# Fitting an antibody to a helical face of Csm2

A binder at this site has to cover a nonpolar patch of isoleucine, phenylalanine and proline while accommodating the arginines, glutamates and asparagines around it. Burying nonpolar surface is generally favorable, but polar groups that lose their water need new partners. The target is the CRISPR system Cms protein Csm2 from Thermoflavifilum, and the binder is an antibody Fv. All structures and outcomes here come from comparing computed models, and none is measured.

Target sequence: MTHSSQNASNQQLRPIPLDLLNRNFNADDIDIFKSWGSNLARSNVKMTQLRKFFSELKRIEADFERLNNRIIFLDPQLAYAAARADKNEAKNKLKELHKALSPLIRSIHEDKNKYKRFVRIFEAIIAYHKAEGGES

Starting design: VH: EVQLVESGGGLVQPGGSLRLSCAASGFTFSYSYTHWVRQAPGKGLEWVARINDSAGITRYADSVKGRFTISADTSKNTAYLQMNSLRAEDTAVYYCAKLYVSYESPLSIVWGQGTLVTVSS VL: DIQMTQSPSSLSASVGDRVTITCRASQDEILSGNLLVAWYQQKPGKAPKLLIYWNTNLESGVPSRFSGSGSGTDFTLTISSLQPEDFATYYCQQYGSNPWTFGQGTKVEIK

Backbone model:
Amino acid sequence: MTHSSQNASNQQLRPIPLDLLNRNFNADDIDIFKSWGSNLARSNVKMTQLRKFFSELKRIEADFERLNNRIIFLDPQLAYAAARADKNEAKNKLKELHKALSPLIRSIHEDKNKYKRFVRIFEAIIAYHKAEGGES
Amino acid sequence: EVQLVESGGGLVQPGGSLRLSCAASGFTFSYSYTHWVRQAPGKGLEWVARINDSAGITRYADSVKGRFTISADTSKNTAYLQMNSLRAEDTAVYYCAKLYVSYESPLSIVWGQGTLVTVSS
Amino acid sequence: DIQMTQSPSSLSASVGDRVTITCRASQDEILSGNLLVAWYQQKPGKAPKLLIYWNTNLESGVPSRFSGSGSGTDFTLTISSLQPEDFATYYCQQYGSNPWTFGQGTKVEIK
């Protein structure tokens, strides 16, 4: 049975597969990223919250050798972003995002290729957040 | 509660070897870094080495590179510092410290009590 | 490596005084002042005791008279009302990049 086109925020969010850190993305993976981005936008998660986290991801990527120790900081940083959200809907959605991303973050272990793939996953999610009308 | 206990310090002659241990309790080595930091008598704190506990990836200060080896045995919740070709300037109290993540609190740094290494003729 | 320059190297103070200790990190274009700074108290013969982590967070069990502040490359440890047990040496540390680096220490002595 196909989902209704009417309310993406009520759709079941699909888990983000751990094996994405070890392979190229296929079309089904893009649909997962789109579903998350749309759901974040409709749950009033602000771009500024997402951009701060993305900026840290890019900072580590820019000097991975010196900054890879910061990867373990990403897990609590995302959890704290959820805790600091003003609206309950956004707070709950950020908690769901943290739960979905935490296993991926914790599996990187200073592997530069896994890290780069994680950055691309998050980048795709925020691109769809913006495309679905997410507020800056 | 996480606790760290260092052991293995002592008096050794120049050129000798020692192996320091850092045993953790109340914590499983899974998503953490172990560091060794030393403090020579009357001096400040000097970083020595670190290991990514689960990945085994190591880094060393230039002053110890090639002479010291850090390792971790996650099954024993213990990290080690093998110190070879010891010199008088290696005389210090050696601390282990762990950087770890708890989902309930911010990133924490826990220190052991230190173990004295004296390198003297 | 990020250098941490701590000042003063020592100070004399009386019980009840407000004490401030500063730590300046070297400039770094990539970090852009996004440092992770910790503050420690150390008494002779003892391991460093964590007071402040992540720039401003008070460690559990540490008295509220201790506070950390700062932004960019400038960081401050403040003791609002010095107590007899606070006479010790204090260190700042950055742990946001490899390797860990420490300030040279500030000895707080009784006047």
């Amino acid at each position: 049975m196909t989902h209704s086109s009417q309310n993406a925020s009520n759709q079941q969010l699909r888990p983000i597969p751990l094996d994405l850190l070890n392979r190229n993305f296929n079309a089904d993976d893009i649909d997962i990223f789109k579903s998350w981005g749309s759901n974040l936008a409709r749950s009033n998660v602000k771009m500024t919250q997402l951009r701060k986290f993305f900026s840290e991801l890019k900072r580590i990527e820019a000097d991975f050798e010196r900054l890879n120790n910061r990867i373990i900081f990403l897990d609590p940083q995302l959890a704290y972003a959820a805790a600091r959200a003003d609206k309950n809907e956004a707070k709950n959605k950020l908690k769901e995002l943290h739960k979905a991303l935490s296993p991926l973050i914790r599996s990187i272990h200073e592997d530069k290729n896994k890290y780069k793939r994680f950055v691309r996953i998050f980048e795709a999610i925020i691109a769809y957040h913006k495309a679905e009308g997410g507020e800056s | 509660e996480v606790q760290l206990v260092e052991s293995g310090g002592g008096l050794v002659q120049p050129g000798g070897s020692l192996r320091l241990s850092c045993a953790a309790s109340g914590f499983t080595f899974s998503y953490s870094y172990t560091h060794w930091v030393r403090q020579a008598p009357g001096k400040g704190l000097e970083w020595v080495a670190r290991i990514n506990d689960s990945a085994g990836i190591t880094r060393y200060a230039d002053s110890v590179k090639g002479r010291f080896t850090i390792s971790a045995d996650t099954s024993k919740n213990t990290a080690y510092l093998q110190m070879n070709s010891l010199r008088a300037e290696d005389t210090a109290v050696y601390y282990c410290a762990k950087l770890y993540v708890s989902y309930e609190s911010p990133l924490s740094i826990v220190w052991g009590q230190g173990t004295l290494v004296t390198v003297s003729s | 490596d990020i250098q941490m320059t701590q000042s003063p190297s020592s100070l004399s103070a009386s019980v009840g005084d407000r004490v401030t200790i500063t730590c300046r990190a070297s400039q770094d274009e990539i970090l852009s002042g996004n440092l992770l700074v910790a503050w420690y108290q150390q008494k002779p013969g003892k391991a460093p005791k964590l007071l402040i982590y992540w720039n401003t967070n008070l460690e559990s069990g540490v008295p509220s008279r201790f506070s950390g502040s700062g932004s960019g490359t400038d960081f401050t440890l403040t003791i609002s009302s010095l107590q007899p047990e606070d006479f010790a040496t204090y260190y700042c540390q950055q742990y946001g990049s490899n390797p860990w680096t420490f300030g040279q220490g500030t000895k707080v002595e009784i006047k």

Numbering is sequential along each chain rather than by an antibody scheme. Binder residues are marked heavy or light, and all others belong to the target.

## The nonpolar patch and its neighbors

Trial 1 combines heavy L107W with light G96Y. In the starting design, heavy Leu107 rests on Phe73, and the backbone of light Gly96 hydrogen-bonds to Arg70. The pair is predicted to destabilize the complex severely and is discarded. No reliable pose emerges. Two bulky rings may overcrowd the interface, though neither can be blamed individually.

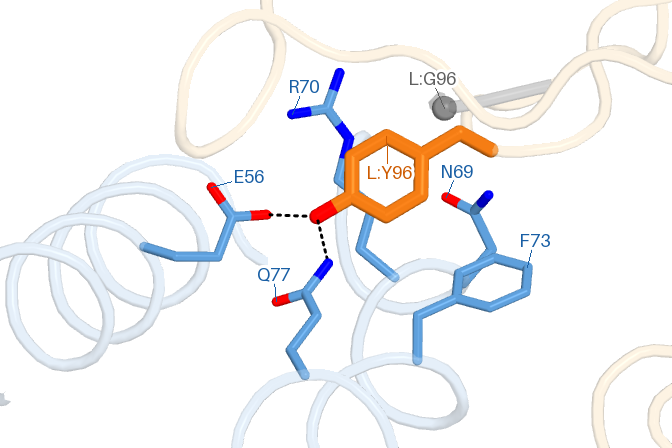
Light G96Y near Asn69, Arg70 and Phe73, with the old side chain gray, the new one orange and target residues blue. Each close-up shows one of several predicted models, with close polar atoms joined by dashes; a bond that most other predictions lack is treated as absent in the text.

Trial 2 makes heavy R50K, replacing an arginine that hydrogen-bonds to Asn68 and forms a salt bridge with Glu110. The modelled interaction gets weaker, so arginine stays. Lysine keeps the salt bridge but loses the hydrogen bond, while light Leu36 gains contact with Arg70. Arginine's branched guanidinium group probably serves two partners better than a single amine can.

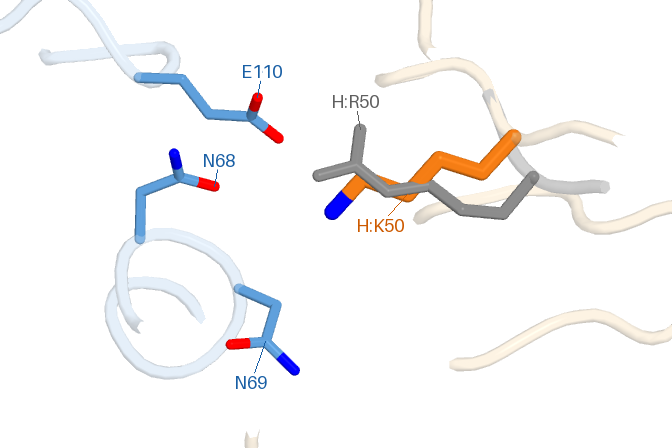
Heavy R50K beside Asn68, Asn69 and Glu110.

In trial 3, heavy Y31M replaces a ring lying against Ile72 and Arg106. Predicted binding is essentially unchanged, and the mutation is not adopted. Methionine touches both residues too, suggesting that this contact does not require an aromatic side chain.

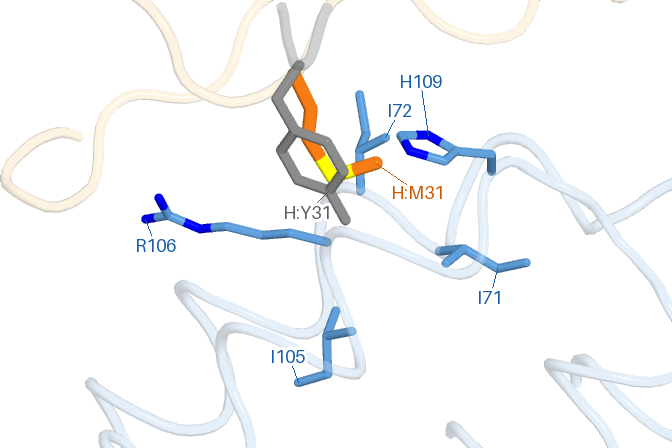
Heavy Y31M with Ile72, Ile105 and Arg106.

Trial 4 introduces heavy V101Q where valine meets Ile72 and Pro76. This variant is predicted to bind more weakly and is dropped. Glutamine retains only Pro76, and light Tyr95 loses its contact with Phe73. A polar amide seems poorly matched to this hydrocarbon surface.

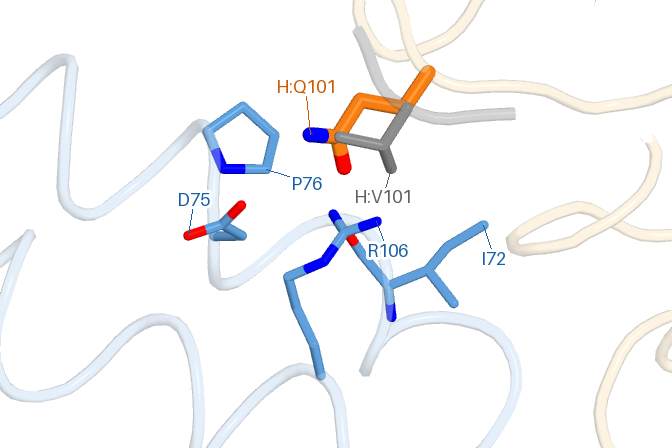
Heavy V101Q near Ile72, Asp75 and Pro76.

Heavy L99R, in trial 5, alters a leucine seated on Ile72 and Phe73. The modelled interaction gets far weaker, and the working design remains the starting one. The variant cannot be placed on the target with confidence, plausibly because a long, charged side chain is costly to bury against nonpolar residues.

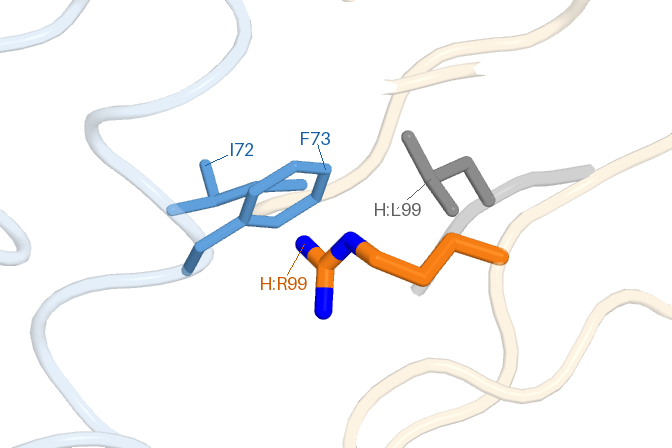
Heavy L99R laid onto the earlier design's pose, beside Ile72 and Phe73.

## The charged rim and the central helix

Trial 6 joins heavy R50N, heavy I57R and light D28Q. Heavy Arg50 engages Asn68 and Glu110, heavy Ile57 leans on Glu110, and light Asp28 pairs with Arg66. Together they are predicted to destabilize the complex greatly, and none is kept. There is no dependable structure to inspect, but removing the binder's half of two salt bridges is a likely contributor.

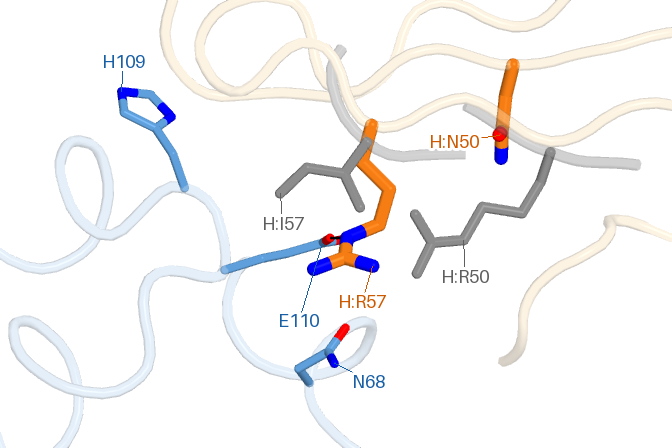
Heavy I57R and R50N with Asn68, His109 and Glu110.

Trial 7 pairs heavy I57V, at the contact with Glu110, and light G96N, at the backbone hydrogen bond to Arg70. The variant is predicted to bind much more weakly and is set aside. Its placement is uncertain. Both trials that replace light Gly96 fare badly, hinting at a need for glycine's small size or flexibility, although each includes another mutation.

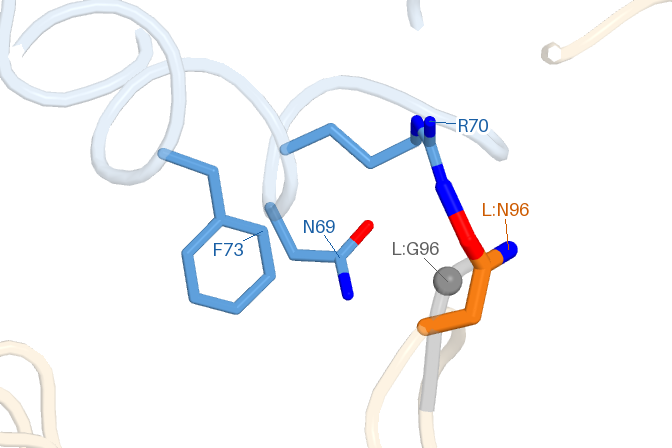
Light G96N beside Asn69, Arg70 and Phe73.

Trial 8, heavy V101I, adds one carbon to the side chain touching Ile72 and Pro76. The modelled interaction gets weaker, so valine is retained. Isoleucine keeps both contacts and also reaches Phe73, so the contacts do not explain the loss. Since glutamine and isoleucine are both larger than valine, space may be limiting.

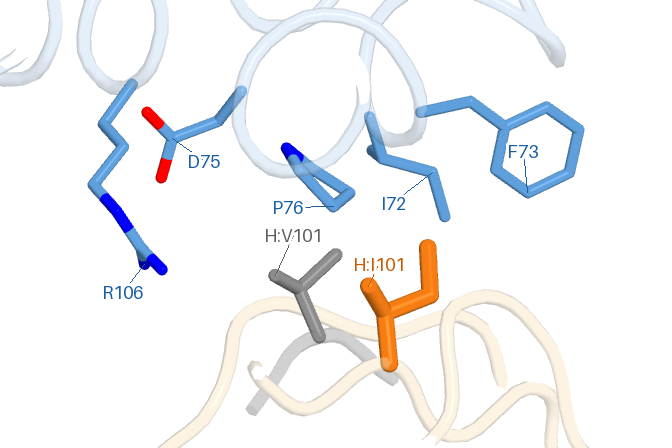
Heavy V101I among Ile72, Phe73 and Pro76.

## The surface from Arg106 to Glu110

Trial 9 combines heavy S30D and N52Y. The serine has no steady target contact, while the asparagine touches and hydrogen-bonds to Glu110. The pair is predicted to stabilize the complex and enters the working design. Heavy Tyr52 lies against His109 and Glu110 and hydrogen-bonds to His109, whereas heavy Asp30 finds no lasting partner. The ring's broader coverage may explain the gain, but neither mutation is tested alone.

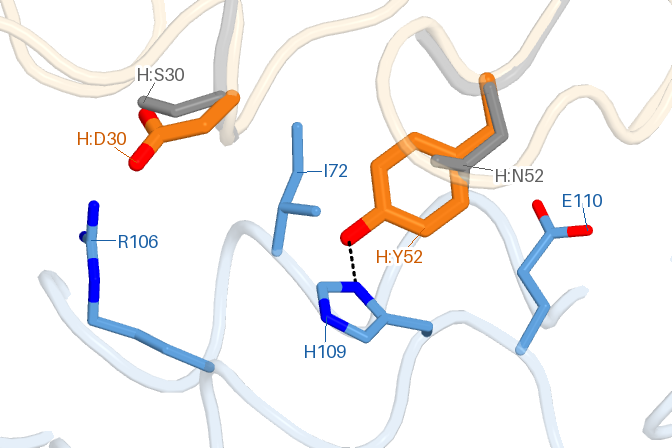
Heavy N52Y and S30D with Arg106, His109 and Glu110.

Trial 10 makes heavy Y31M, S102T and Y103P. Of the old residues, only heavy Tyr31 consistently touches the target, at Ile72 and Arg106. The variant is predicted to bind more tightly, and all three mutations carry forward. Methionine keeps those contacts and adds Asp75, heavy Asp30 forms a salt bridge with Arg106, and heavy Val101 reaches Phe73. The new threonine and proline make no steady contact but may reshape their loop. Because heavy Y31M alone is neutral in trial 3, any benefit from it apparently depends on the other changes.

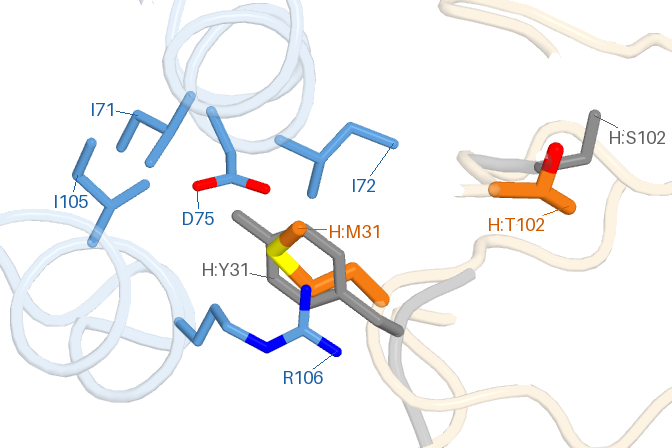
Heavy Y31M and S102T with Ile72, Asp75 and Arg106.

In trial 11, heavy Y33L replaces a tyrosine that contacts Asn69, Ile72 and Glu110 and hydrogen-bonds to that glutamate. The mutation is predicted to destabilize the complex and is rejected. Leucine touches only Ile72. The backbone of light Ile30 gains a hydrogen bond to target Arg59, but heavy Tyr52 loses its bond to His109, heavy Met31 leaves Asp75, and heavy Val101 leaves Phe73. Tyrosine likely suits this boundary by offering both a nonpolar ring and a hydroxyl.

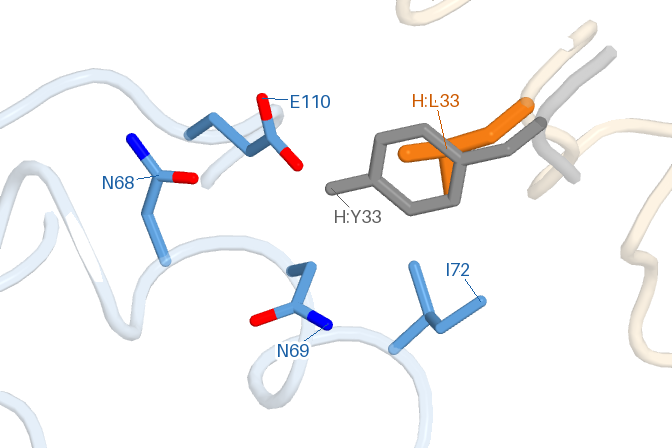
Heavy Y33L near Asn69, Ile72 and Glu110.

Trial 12 changes the same tyrosine through heavy Y33R, alongside heavy P106R and light L36I. The proline sits against Pro76, and the leucine against Arg70 and Phe73. The modelled interaction gets much weaker, and the working design stands. Heavy Arg33 touches Ile72 and forms a salt bridge with Glu110 but misses Asn69. Heavy Arg106 has no steady partner, and light Ile36 keeps only Phe73. Heavy Arg50 also loses Asn68, heavy Met31 loses Asp75, and heavy Val101 loses Phe73. The new charge pair seemingly cannot offset such widespread losses.

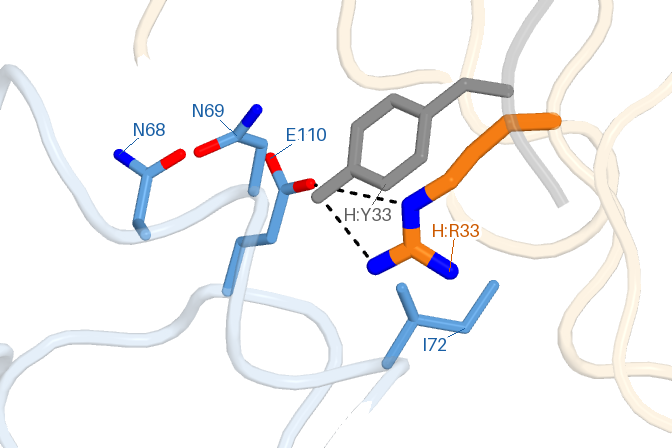
Heavy Y33R with Asn68, Asn69, Ile72 and Glu110.

## Loop positions in and around the interface

Trial 13 makes heavy Y100W at a tyrosine with no persistent target contact. The variant is predicted to bind more tightly and becomes the working design. Tryptophan makes no steady contact either, and heavy Leu99 loses touch with Ile72. The contacts leave the gain unexplained, though an effect on loop conformation is possible.

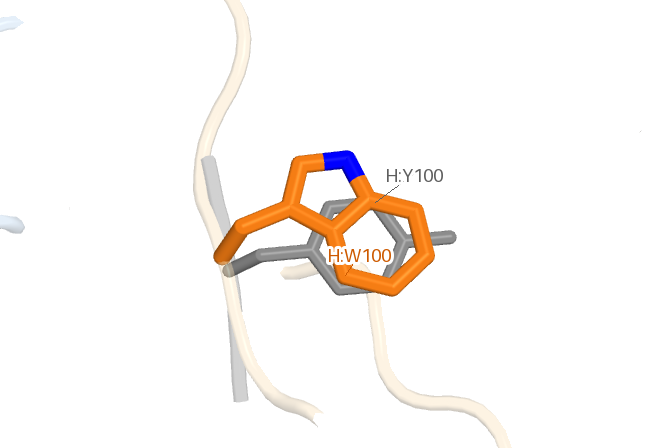
Heavy Y100W, with no target residue close enough to be drawn.

Trial 14 combines light E59D, Y95F and S97A. The glutamate has no steady target partner, and the serine only grazes Arg66, Leu67 and Asn69. The tyrosine meets Phe73 and hydrogen-bonds through its backbone to Asn69. Modelled binding stays about level, and the mutations are not retained. Contacts at these positions persist, although heavy Tyr52 loses its bond to His109 and light Trp54 loses Gln77. The hydroxyl of light Tyr95 appears dispensable.

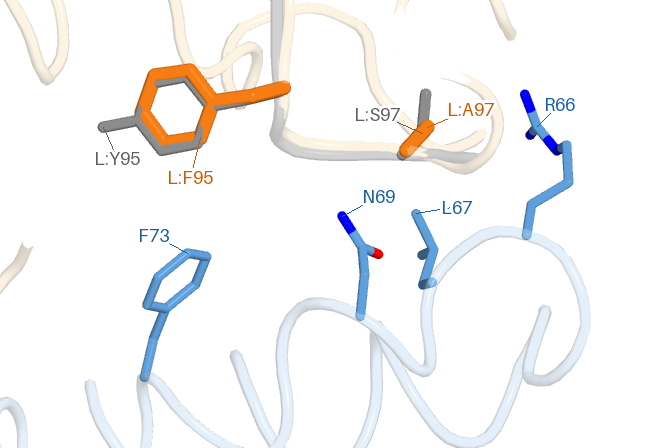
Light Y95F and S97A near Arg66, Leu67, Asn69 and Phe73.

Trial 15 applies heavy D30Y and L99V to the aspartate paired with Arg106 and the leucine resting on Phe73. The predicted stability of the complex is much the same, so the working design is unchanged. The salt bridge disappears and valine merely brushes Phe73, while heavy Met31 gains Ile105. That contact may compensate, or the diminished ones may contribute little.

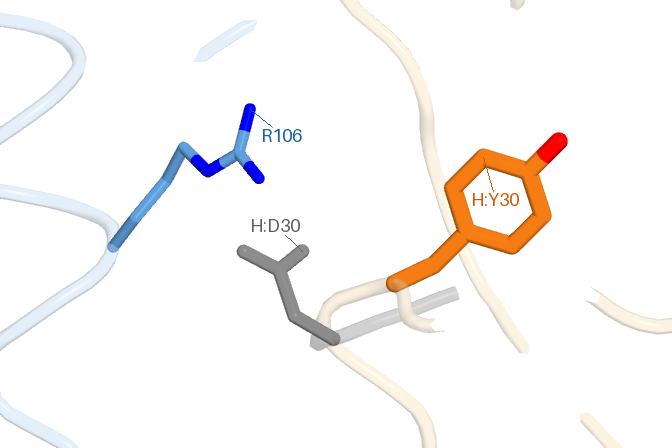
Heavy D30Y beside Arg106.

## The whole interface

The best design is that of trial 13, carrying heavy S30D, Y31M, N52Y, Y100W, S102T and Y103P. It is predicted to bind far more tightly than the starting design, and its interface is modelled with confidence.

Final design: VH: EVQLVESGGGLVQPGGSLRLSCAASGFTFDMSYTHWVRQAPGKGLEWVARIYDSAGITRYADSVKGRFTISADTSKNTAYLQMNSLRAEDTAVYYCAKLWVTPESPLSIVWGQGTLVTVSS VL: DIQMTQSPSSLSASVGDRVTITCRASQDEILSGNLLVAWYQQKPGKAPKLLIYWNTNLESGVPSRFSGSGSGTDFTLTISSLQPEDFATYYCQQYGSNPWTFGQGTKVEIK

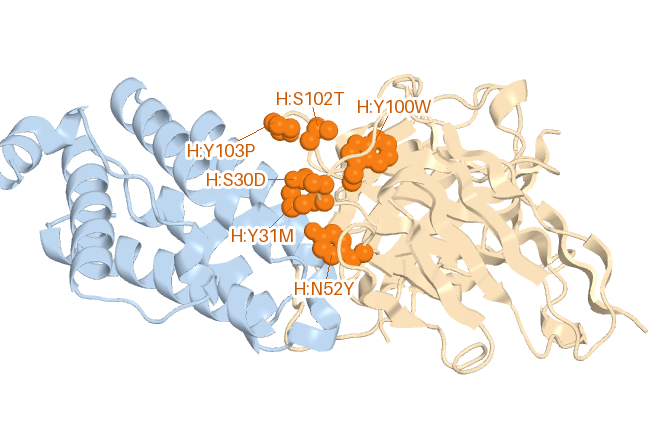
The final complex, with the target pale blue, the binder pale orange and side chains that differ from the start as orange spheres.

Over Ile72, Phe73 and Pro76, the predictions favor modestly sized nonpolar side chains: valine at heavy 101, leucine at heavy 107, and leucine or perhaps valine at heavy 99. Heavy 31 accepts methionine or tyrosine, and light 95 appears to accept tyrosine or phenylalanine.

At the polar rim, they favor side chains that engage several partners, notably heavy Tyr33 and heavy Arg50 around Glu110, and probably heavy Tyr52 at His109. Heavy Arg59 and light Asp28 pair with Glu65 and Arg66, respectively, and light Asn98 hydrogen-bonds nearby, though none is tested alone. Outside the direct contacts, tryptophan is preferred to tyrosine at heavy 100.

The models argue against arginine at heavy 99, larger residues at heavy 101, and replacing heavy Tyr33 or heavy Arg50. Less certainly, they discourage adding a side chain at light Gly96.